Designing a minibinder against a SUI1 domain-containing protein

A phenylalanine on a target loop, flanked by a glutamate and a serine, sits among the oily and charged side chains of this site. The target is a SUI1 domain-containing protein from flowering plants (Mesangiospermae), and the binder is a helical, 73-residue minibinder. All structures and outcomes here are computed, and no affinity has been measured.

Target sequence: MSELDNQLPTAFDPFAEANAEDSSAGTKEYVHIRIQQRNGRKSLTTVQGLKKEFSYNKILKDLKKEFCCNGTVVDDPELGQVIQLQGDQRKNVSTFLAQAGIVKKEHIKIHGF

Starting binder: GDEDEEDRRLIRKIRIIAAKLAAAIRRLIEILQSGGGGSPSARREIRFLRLRISLYAQQLAATIRKLKRRQQQ

Here is the predicted structure of the unmutated complex.
């Protein structure tokens, strides 16, 4: 398991310049991972701020498979597309996005407890 | 001017995304040619690569469309 993960370094992507240039082109864009309480007792993890060119449904599909949890993509008129996952998945999502090379670890903000 | 700088920025972005896409595809082919799709760790890397390839392709297409729209105006 670790041998193939060593070939997917997120911090050492030699082409990070394109992603950094997008971030520095006028806005520091962060991915925000939050915990949200609902009526009933189960919490909800939200993921906001992924690049708008990405298919959120494809990312959600992989997250649901990886964490064995329910989830959905919602369209918020002010925030855009937001991924919602059942349960407190904050650490799991942060690790996944960084390992998949989708978001730099430095650009992920985890909120709440 | 500013239009020329934006076009050059988009062209650089296209080249970098295309290189990332090509590298991900080469890595995927390497794993599949080695017969490595049977182990659990290889299957996880294949899933990451397939997701990355899909997202880079979407980003590339969107960036190319943006450049073409600018050049048609």
């Amino acid at each position: 398991m670790s041998e193939l993960d060593n070939q997917l370094p997120t911090a050492f992507d030699p082409f990070a310049e394109a992603n950094a240039e997008d971030s520095s082109a006028g806005t520091k864009e962060y991915v925000h991972i939050r915990i949200q309480q609902r009526n009933g007792r189960k919490s909800l993890t939200t993921v906001q701020g992924l690049k708008k060119e990405f298919s959120y449904n494809k990312i959600l599909k992989d997250l649901k498979k990886e964490f064995c949890c329910n989830g959905t993509v919602v369209d918020d008129p002010e925030l855009g597309q937001v991924i919602q996952l059942q349960g407190d998945q904050r650490k799991n999502v942060s690790t996944f996005l960084a390992q998949a090379g989708i978001v730099k670890k430095e650009h992920i903000k985890i909120h709440g407890f | 001017g500013d239009e020329d700088e934006e076009d050059r920025r988009l062209i650089r972005k296209i080249r970098i995304i295309a290189a990332k896409l090509a590298a991900a595809i080469r890595r995927l082919i390497e794993i599949l040619q080695s017969g490595g799709g049977g182990s659990p760790s290889a299957r996880r890397e294949i899933r990451f690569l397939r997701l990355r390839i899909s997202l880079y392709a979407q980003q590339l297409a969107a960036t190319i469309r943006k450049l073409k729209r600018r050049q048609q105006q």

That loop residue is target Phe54. The binder's second helix runs past it and across target Ile59, Phe96 and Ile102, while its first helix lies near target Phe15, Ala18, Glu21 and Asp22. Each step changes the binder and is compared with the current lead, initially the starting design.

The first step changes Arg44 to Glu. This second-helix arginine forms a salt bridge with target Glu66 and a hydrogen bond to target Gln99. With the change, predicted binding drops, and the starting design stays. The variant has no reliable placement on the target, plausibly because an attraction to Glu66 becomes a repulsion.

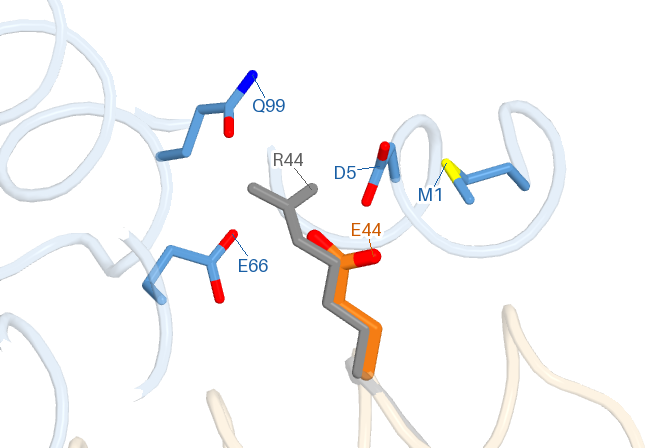
Arg44 to Glu, laid onto the earlier pose near target Glu66 and Gln99, with the old side chain gray, the new one orange and target residues blue. In every panel, a dashed line is a polar contact in that particular model; some don't hold up in repeat predictions, and the text doesn't count them.

Next comes Gln59 to Glu, farther along the same helix, where the glutamine rests against target Phe54. The predicted outcome, relative to the starting design, is a large gain, and the variant becomes the current lead. Glu59 lies against target Lys51 and forms a salt bridge with it. The binder shifts, and its Leu51 loses contact with target Ile102. Glutamate is nearly the shape of glutamine, so the new charge pairing is the likely benefit.

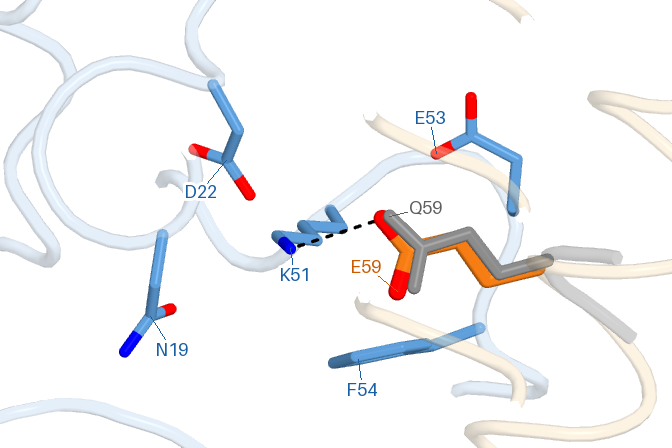
Gln59 to Glu, with target Lys51, Glu53 and Phe54.

Leu51 to Ile and Tyr56 to Glu are made together. The leucine nestles among target Lys58, Asp62 and Phe96, and the tyrosine hydrogen-bonds to the backbone of target Gly101. In the model, the pair seems strongly unfavorable to binding and is dropped. No dependable pose emerges. Isoleucine branches close to the backbone and may fit poorly, while glutamate brings charge near an oily surface, but the two effects cannot be separated.

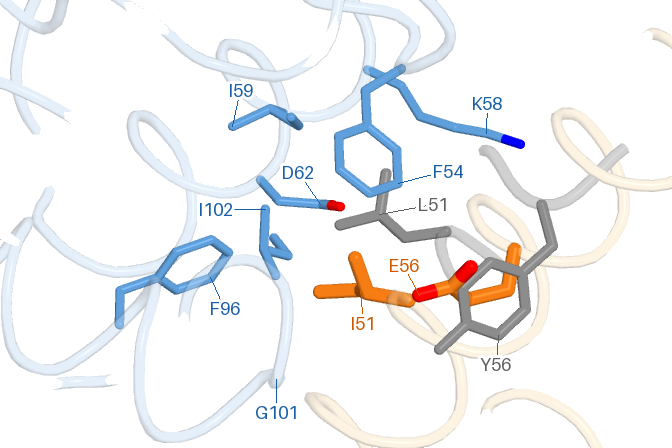
Leu51 to Ile and Tyr56 to Glu, with target Lys58, Asp62, Phe96 and Gly101.

Leu55 to Glu alters a second-helix residue that sits against target Phe54, Ile59 and Ile102. The change is a large predicted loss for binding and is set aside. The model cannot place this variant with confidence. All of the leucine's partners are hydrophobic, so a carboxylate here would probably give up water without finding a compensating charge.

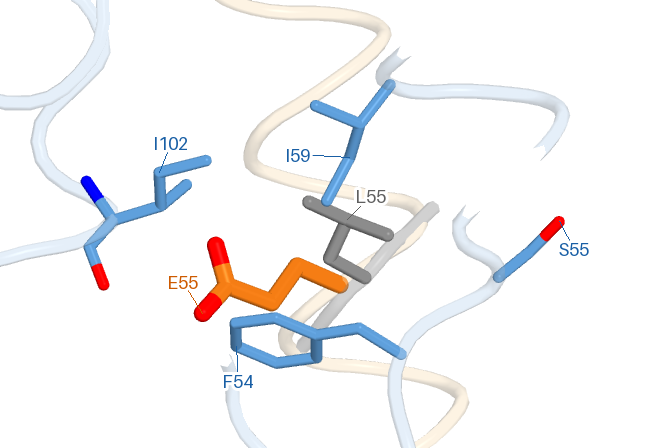
Leu55 to Glu, laid onto the earlier pose beside target Phe54, Ile59 and Ile102.

The neighboring change, Ser54 to Val, replaces a serine that only grazes target Lys58. Modelled binding rises, and the valine joins Glu59 in the current lead. It too just brushes Lys58, so the contacts do not explain the gain. A small nonpolar group may simply suit the lysine's hydrocarbon stem.

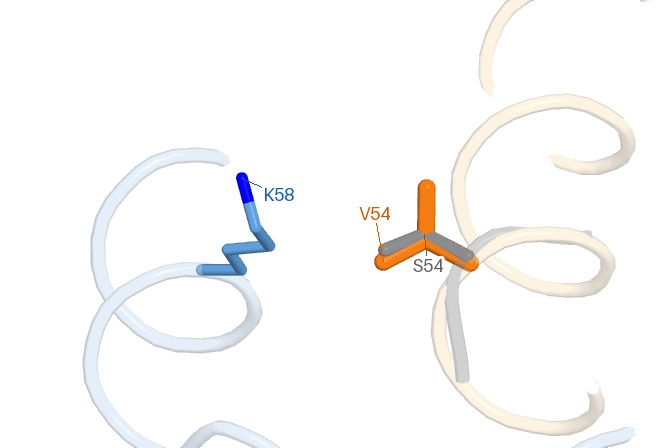
Ser54 to Val, beside target Lys58.

The following step combines Leu55 to Gly with Tyr56 to Met. The old residues supply the oily contact with target Phe54, Ile59 and Ile102 and the hydrogen bond to target Gly101. Against the current lead, the computed result is a heavy loss, and neither is kept. There is no trustworthy pose. Glycine would leave a gap and loosen the helix, which fits a need for leucine's bulk, although losing the tyrosine hydroxyl may also contribute.

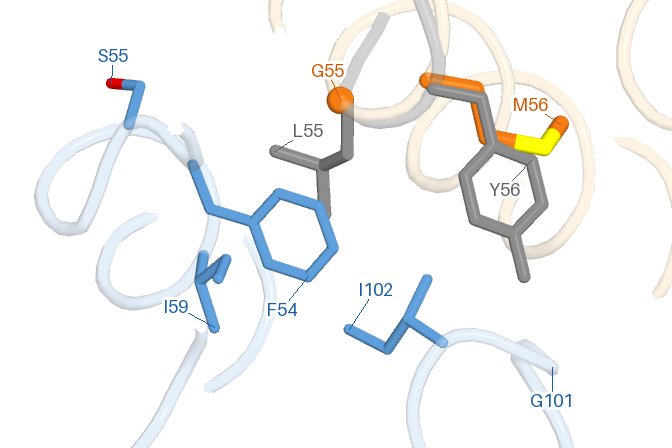
Leu55 to Gly and Tyr56 to Met, laid onto the earlier pose near target Phe54, Ile59, Gly101 and Ile102.

Glu59 to Asp shortens the side chain that touches and pairs with target Lys51. Placed in the current lead, it appears highly unfavorable to predicted binding, so glutamate stays. Asp59 still forms the salt bridge, but it no longer lies snugly against the lysine, the binder moves, and the carboxylate sits close to the like charge of target Glu53. Reach apparently matters as well as charge.

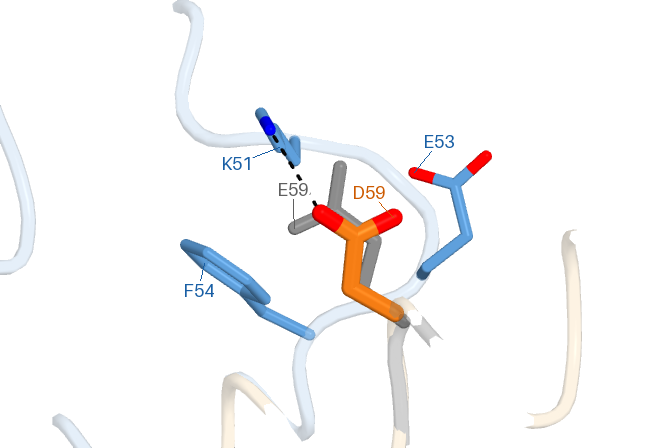
Glu59 to Asp, with the old binder laid onto the new pose near target Lys51, Glu53 and Phe54.

Arg47 to Ile and Arg52 to Leu both alter the second helix. Arg47 forms a salt bridge with target Glu66, and Arg52 hydrogen-bonds to the backbone of target Ala100. Together the changes are a major loss for modelled binding and are discarded. The complex has no well-supported arrangement. Neither replacement can make those polar interactions, though this step cannot show which matters more.

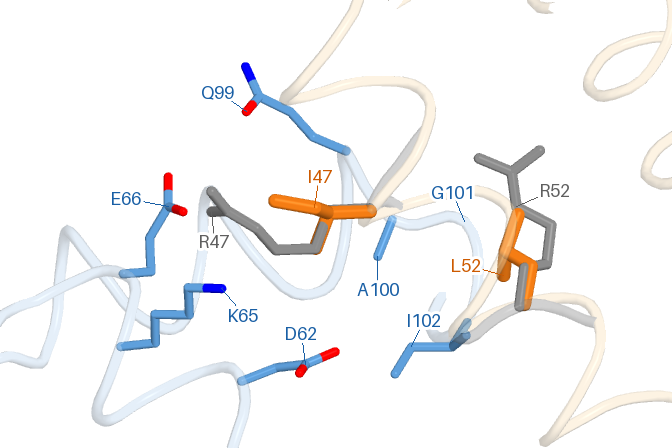
Arg47 to Ile and Arg52 to Leu, laid onto the earlier pose near target Glu66 and Ala100.

Phe48 to Val changes a second-helix residue whose ring lies across target Phe96, Gln99 and Ala100. Binding falls, according to the model, and the current lead stands. Valine still meets Phe96 and Ala100 but no longer Gln99. The pose moves, bringing binder Arg47 against target Lys65 and binder Leu51 against target Ile102. Valine is probably too short to cover this patch.

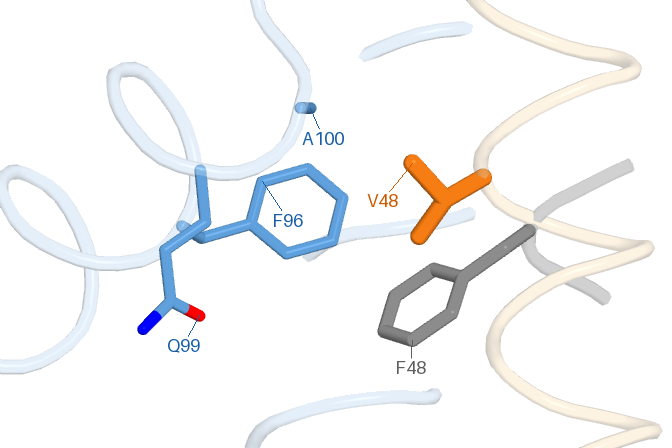
Phe48 to Val, with target Phe96, Gln99 and Ala100.

Leu51 to Gln is a single change at the residue enclosed by target Lys58, Asp62 and Phe96. Its predicted outcome against the current lead is a large loss, and leucine is retained. No convincing pose is found. Despite the charged neighbors, the pocket likely presents mostly carbon, from their stems and the aromatic ring, which would suit an amide poorly.

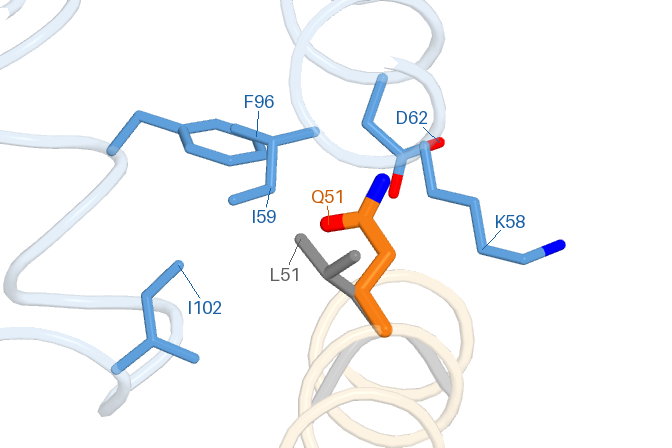
Leu51 to Gln, laid onto the earlier pose among target Lys58, Ile59, Asp62, Phe96 and Ile102.

Glu59 to Gly removes the side chain paired with target Lys51. It seems unfavorable to binding in the prediction and is not adopted. Glycine only skims target Glu53, and the binder resettles. Its Ile17, Lys20 and Leu51 gain contacts, but its Tyr56 and Gln58 lose their hydrogen bonds to the target backbone and its Ala62 leaves Glu53. The loss is smaller than with aspartate, suggesting that a poorly placed charge can cost more than none.

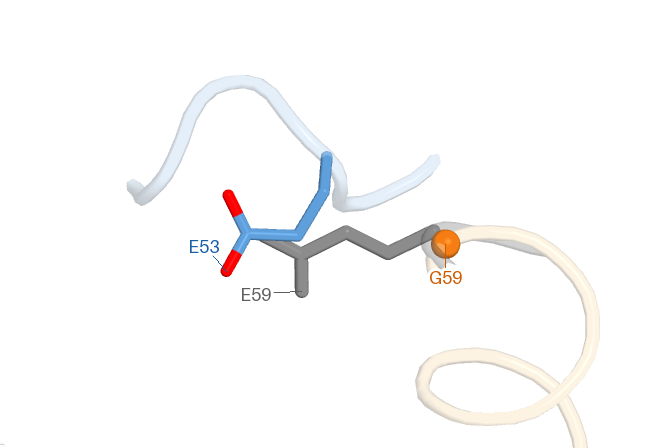
Glu59 to Gly, with the old binder laid onto the new pose near target Glu53.

Arg52 to Ala trims the residue that hydrogen-bonds to the backbone of target Ala100. This is a computed loss for binding, so arginine remains. The pose shifts, and alanine makes only glancing contact with target Phe15 and Ala100. The missing hydrogen bond is a likely cause, and it could also be part of the earlier loss involving leucine here.

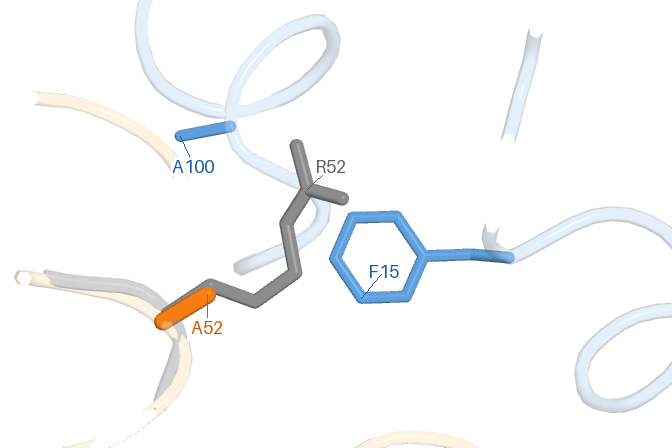
Arg52 to Ala, with the old binder laid onto the new pose near target Phe15 and Ala100.

Another step pairs Lys20 to Ile with Phe48 to Leu. In the current lead, the first-helix lysine has no consistent partner, while the phenylalanine covers target Phe96, Gln99 and Ala100. Predicted binding rises, and both changes are carried forward. Ile20 meets target Pro14, and Leu48 keeps the ring's partners, including the Gln99 that valine missed. In the shifted pose, binder Tyr56 settles against target Phe54 and Ile102, and binder Arg47 against target Lys65. Better nonpolar fit is a plausible reason, but neither change can be credited alone.

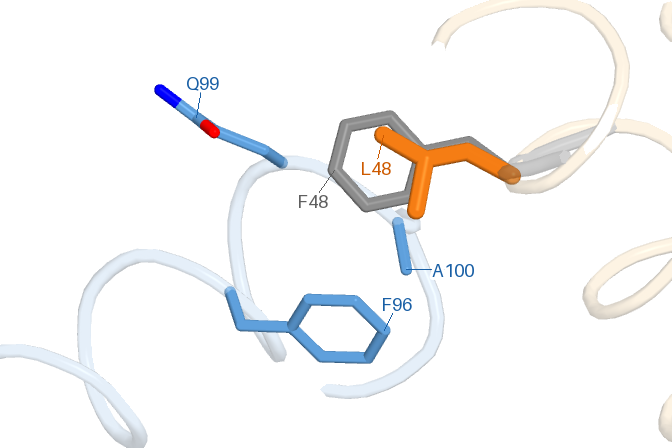
Phe48 to Leu, with the old binder laid onto the new pose near target Phe96, Gln99 and Ala100.

Lys13 to Arg comes with Tyr56 to Trp. The first-helix lysine is only just in reach of target Asp22, while the tyrosine lies against target Phe54 and Ile102 and hydrogen-bonds to target Gly101. Compared with the current lead, the modelled outcome is a loss, and the pair is dropped. Arg13 forms a salt bridge with Asp22 but approaches the positive target Lys51. Trp56 keeps the hydrogen bond, yet trades its other partners for target Phe15 and Lys51. Either repulsion or the relocated ring could outweigh the added contacts, which include binder Ile20 with target Phe15 and binder Gln58 with target Phe54.

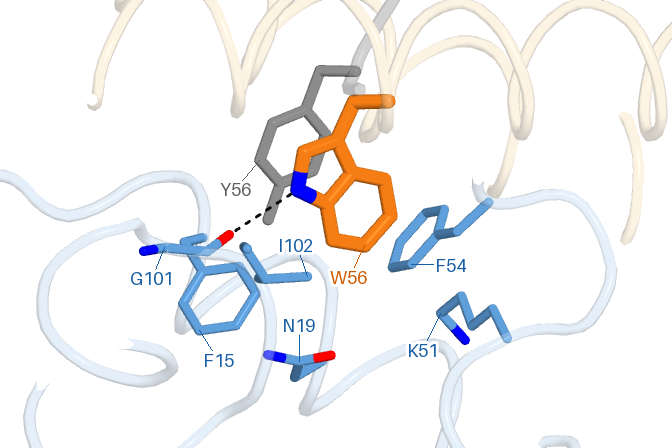
Tyr56 to Trp, with target Phe15, Lys51, Phe54, Gly101 and Ile102.

Arg9 to Glu reverses the charge of a first-helix residue resting against target Glu21. It seems inconsequential for predicted binding, and the current lead is unchanged. Glu9 has no lasting target contact, while binder Arg52 gains one with target Gly101. This peripheral position probably contributes little.

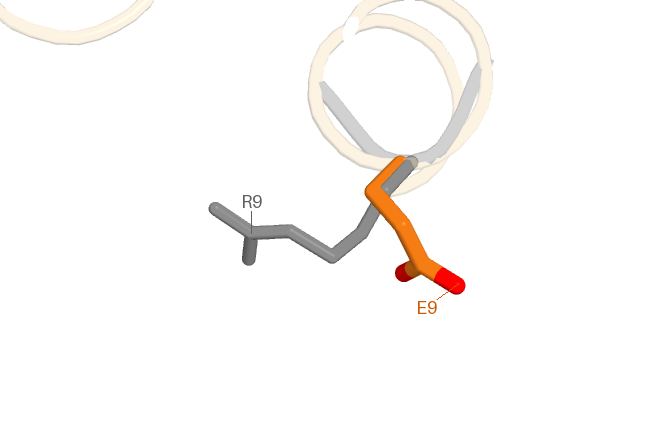
Arg9 to Glu, with the old binder laid onto the new pose and no target residue close enough to draw.

Lys66 to Arg alters a residue late in the second helix with no regular target partner. The change is binding-neutral in the model and is not kept. Arg66 comes near target Lys52, but the like charges have no evident cost, perhaps because water screens them.

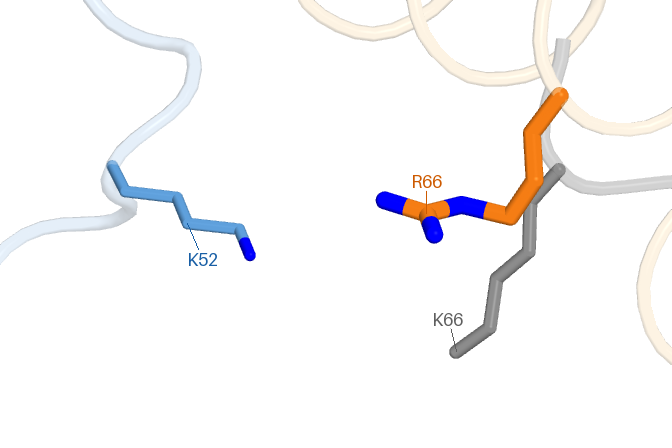
Lys66 to Arg, near target Lys52.

Ile16 to Ala is combined with Arg47 to Met. The first-helix isoleucine touches target Glu17 and Ala18, and the arginine leans on target Lys65 while pairing with target Glu66. Computed binding holds steady, so the current lead stays. Ala16 keeps its partners and adds target Pro14, and Met47 turns to target Asp62 and Phe96. Binder Ala19 and Ile20 also gain contact with target Pro14 and Phe15, respectively. New nonpolar contacts may offset the lost salt bridge, though the individual effects are unknown.

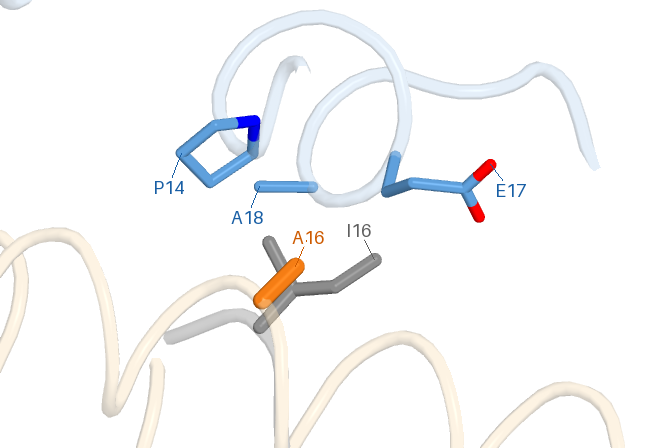
Ile16 to Ala, with target Pro14, Glu17 and Ala18.

The best design overall carries Lys20 to Ile, Phe48 to Leu, Ser54 to Val and Gln59 to Glu. Its predicted binding is far better than that of the start, and its interface is modelled with confidence.

Final binder: GDEDEEDRRLIRKIRIIAAILAAAIRRLIEILQSGGGGSPSARREIRLLRLRIVLYAQELAATIRKLKRRQQQ

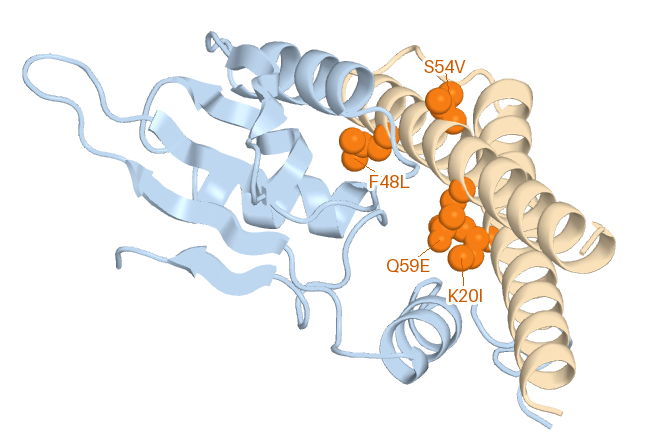
The whole final complex, with the target pale blue, the binder pale orange and the side chains that differ from the start as orange spheres.

The predictions favor a second helix with a hydrophobic center: binder Leu55 against target Phe54, Ile59 and Ile102, and binder Leu51 against target Phe96 and its neighbors. Charge at the former and an amide at the latter are both heavily penalized. Binder position 48 appears to need a nonpolar side chain long enough to reach target Gln99, as leucine and phenylalanine do, and position 54 prefers valine to serine. Binder Tyr56 and Ile20 add further nonpolar contact, though neither is tested alone.

Around that center, the predictions favor long polar side chains: binder Glu59 for target Lys51, Arg44 for target Glu66 and Gln99, and Arg52 for the target backbone at Gln99 and Ala100. Glu59 is preferred even though it too ends up near target Glu53. Shortening it, trimming Arg52 or reversing the charge of Arg44 all lower predicted binding. Binder positions 9 and 66 look more forgiving, as do 16 and 47 when changed together to alanine and methionine.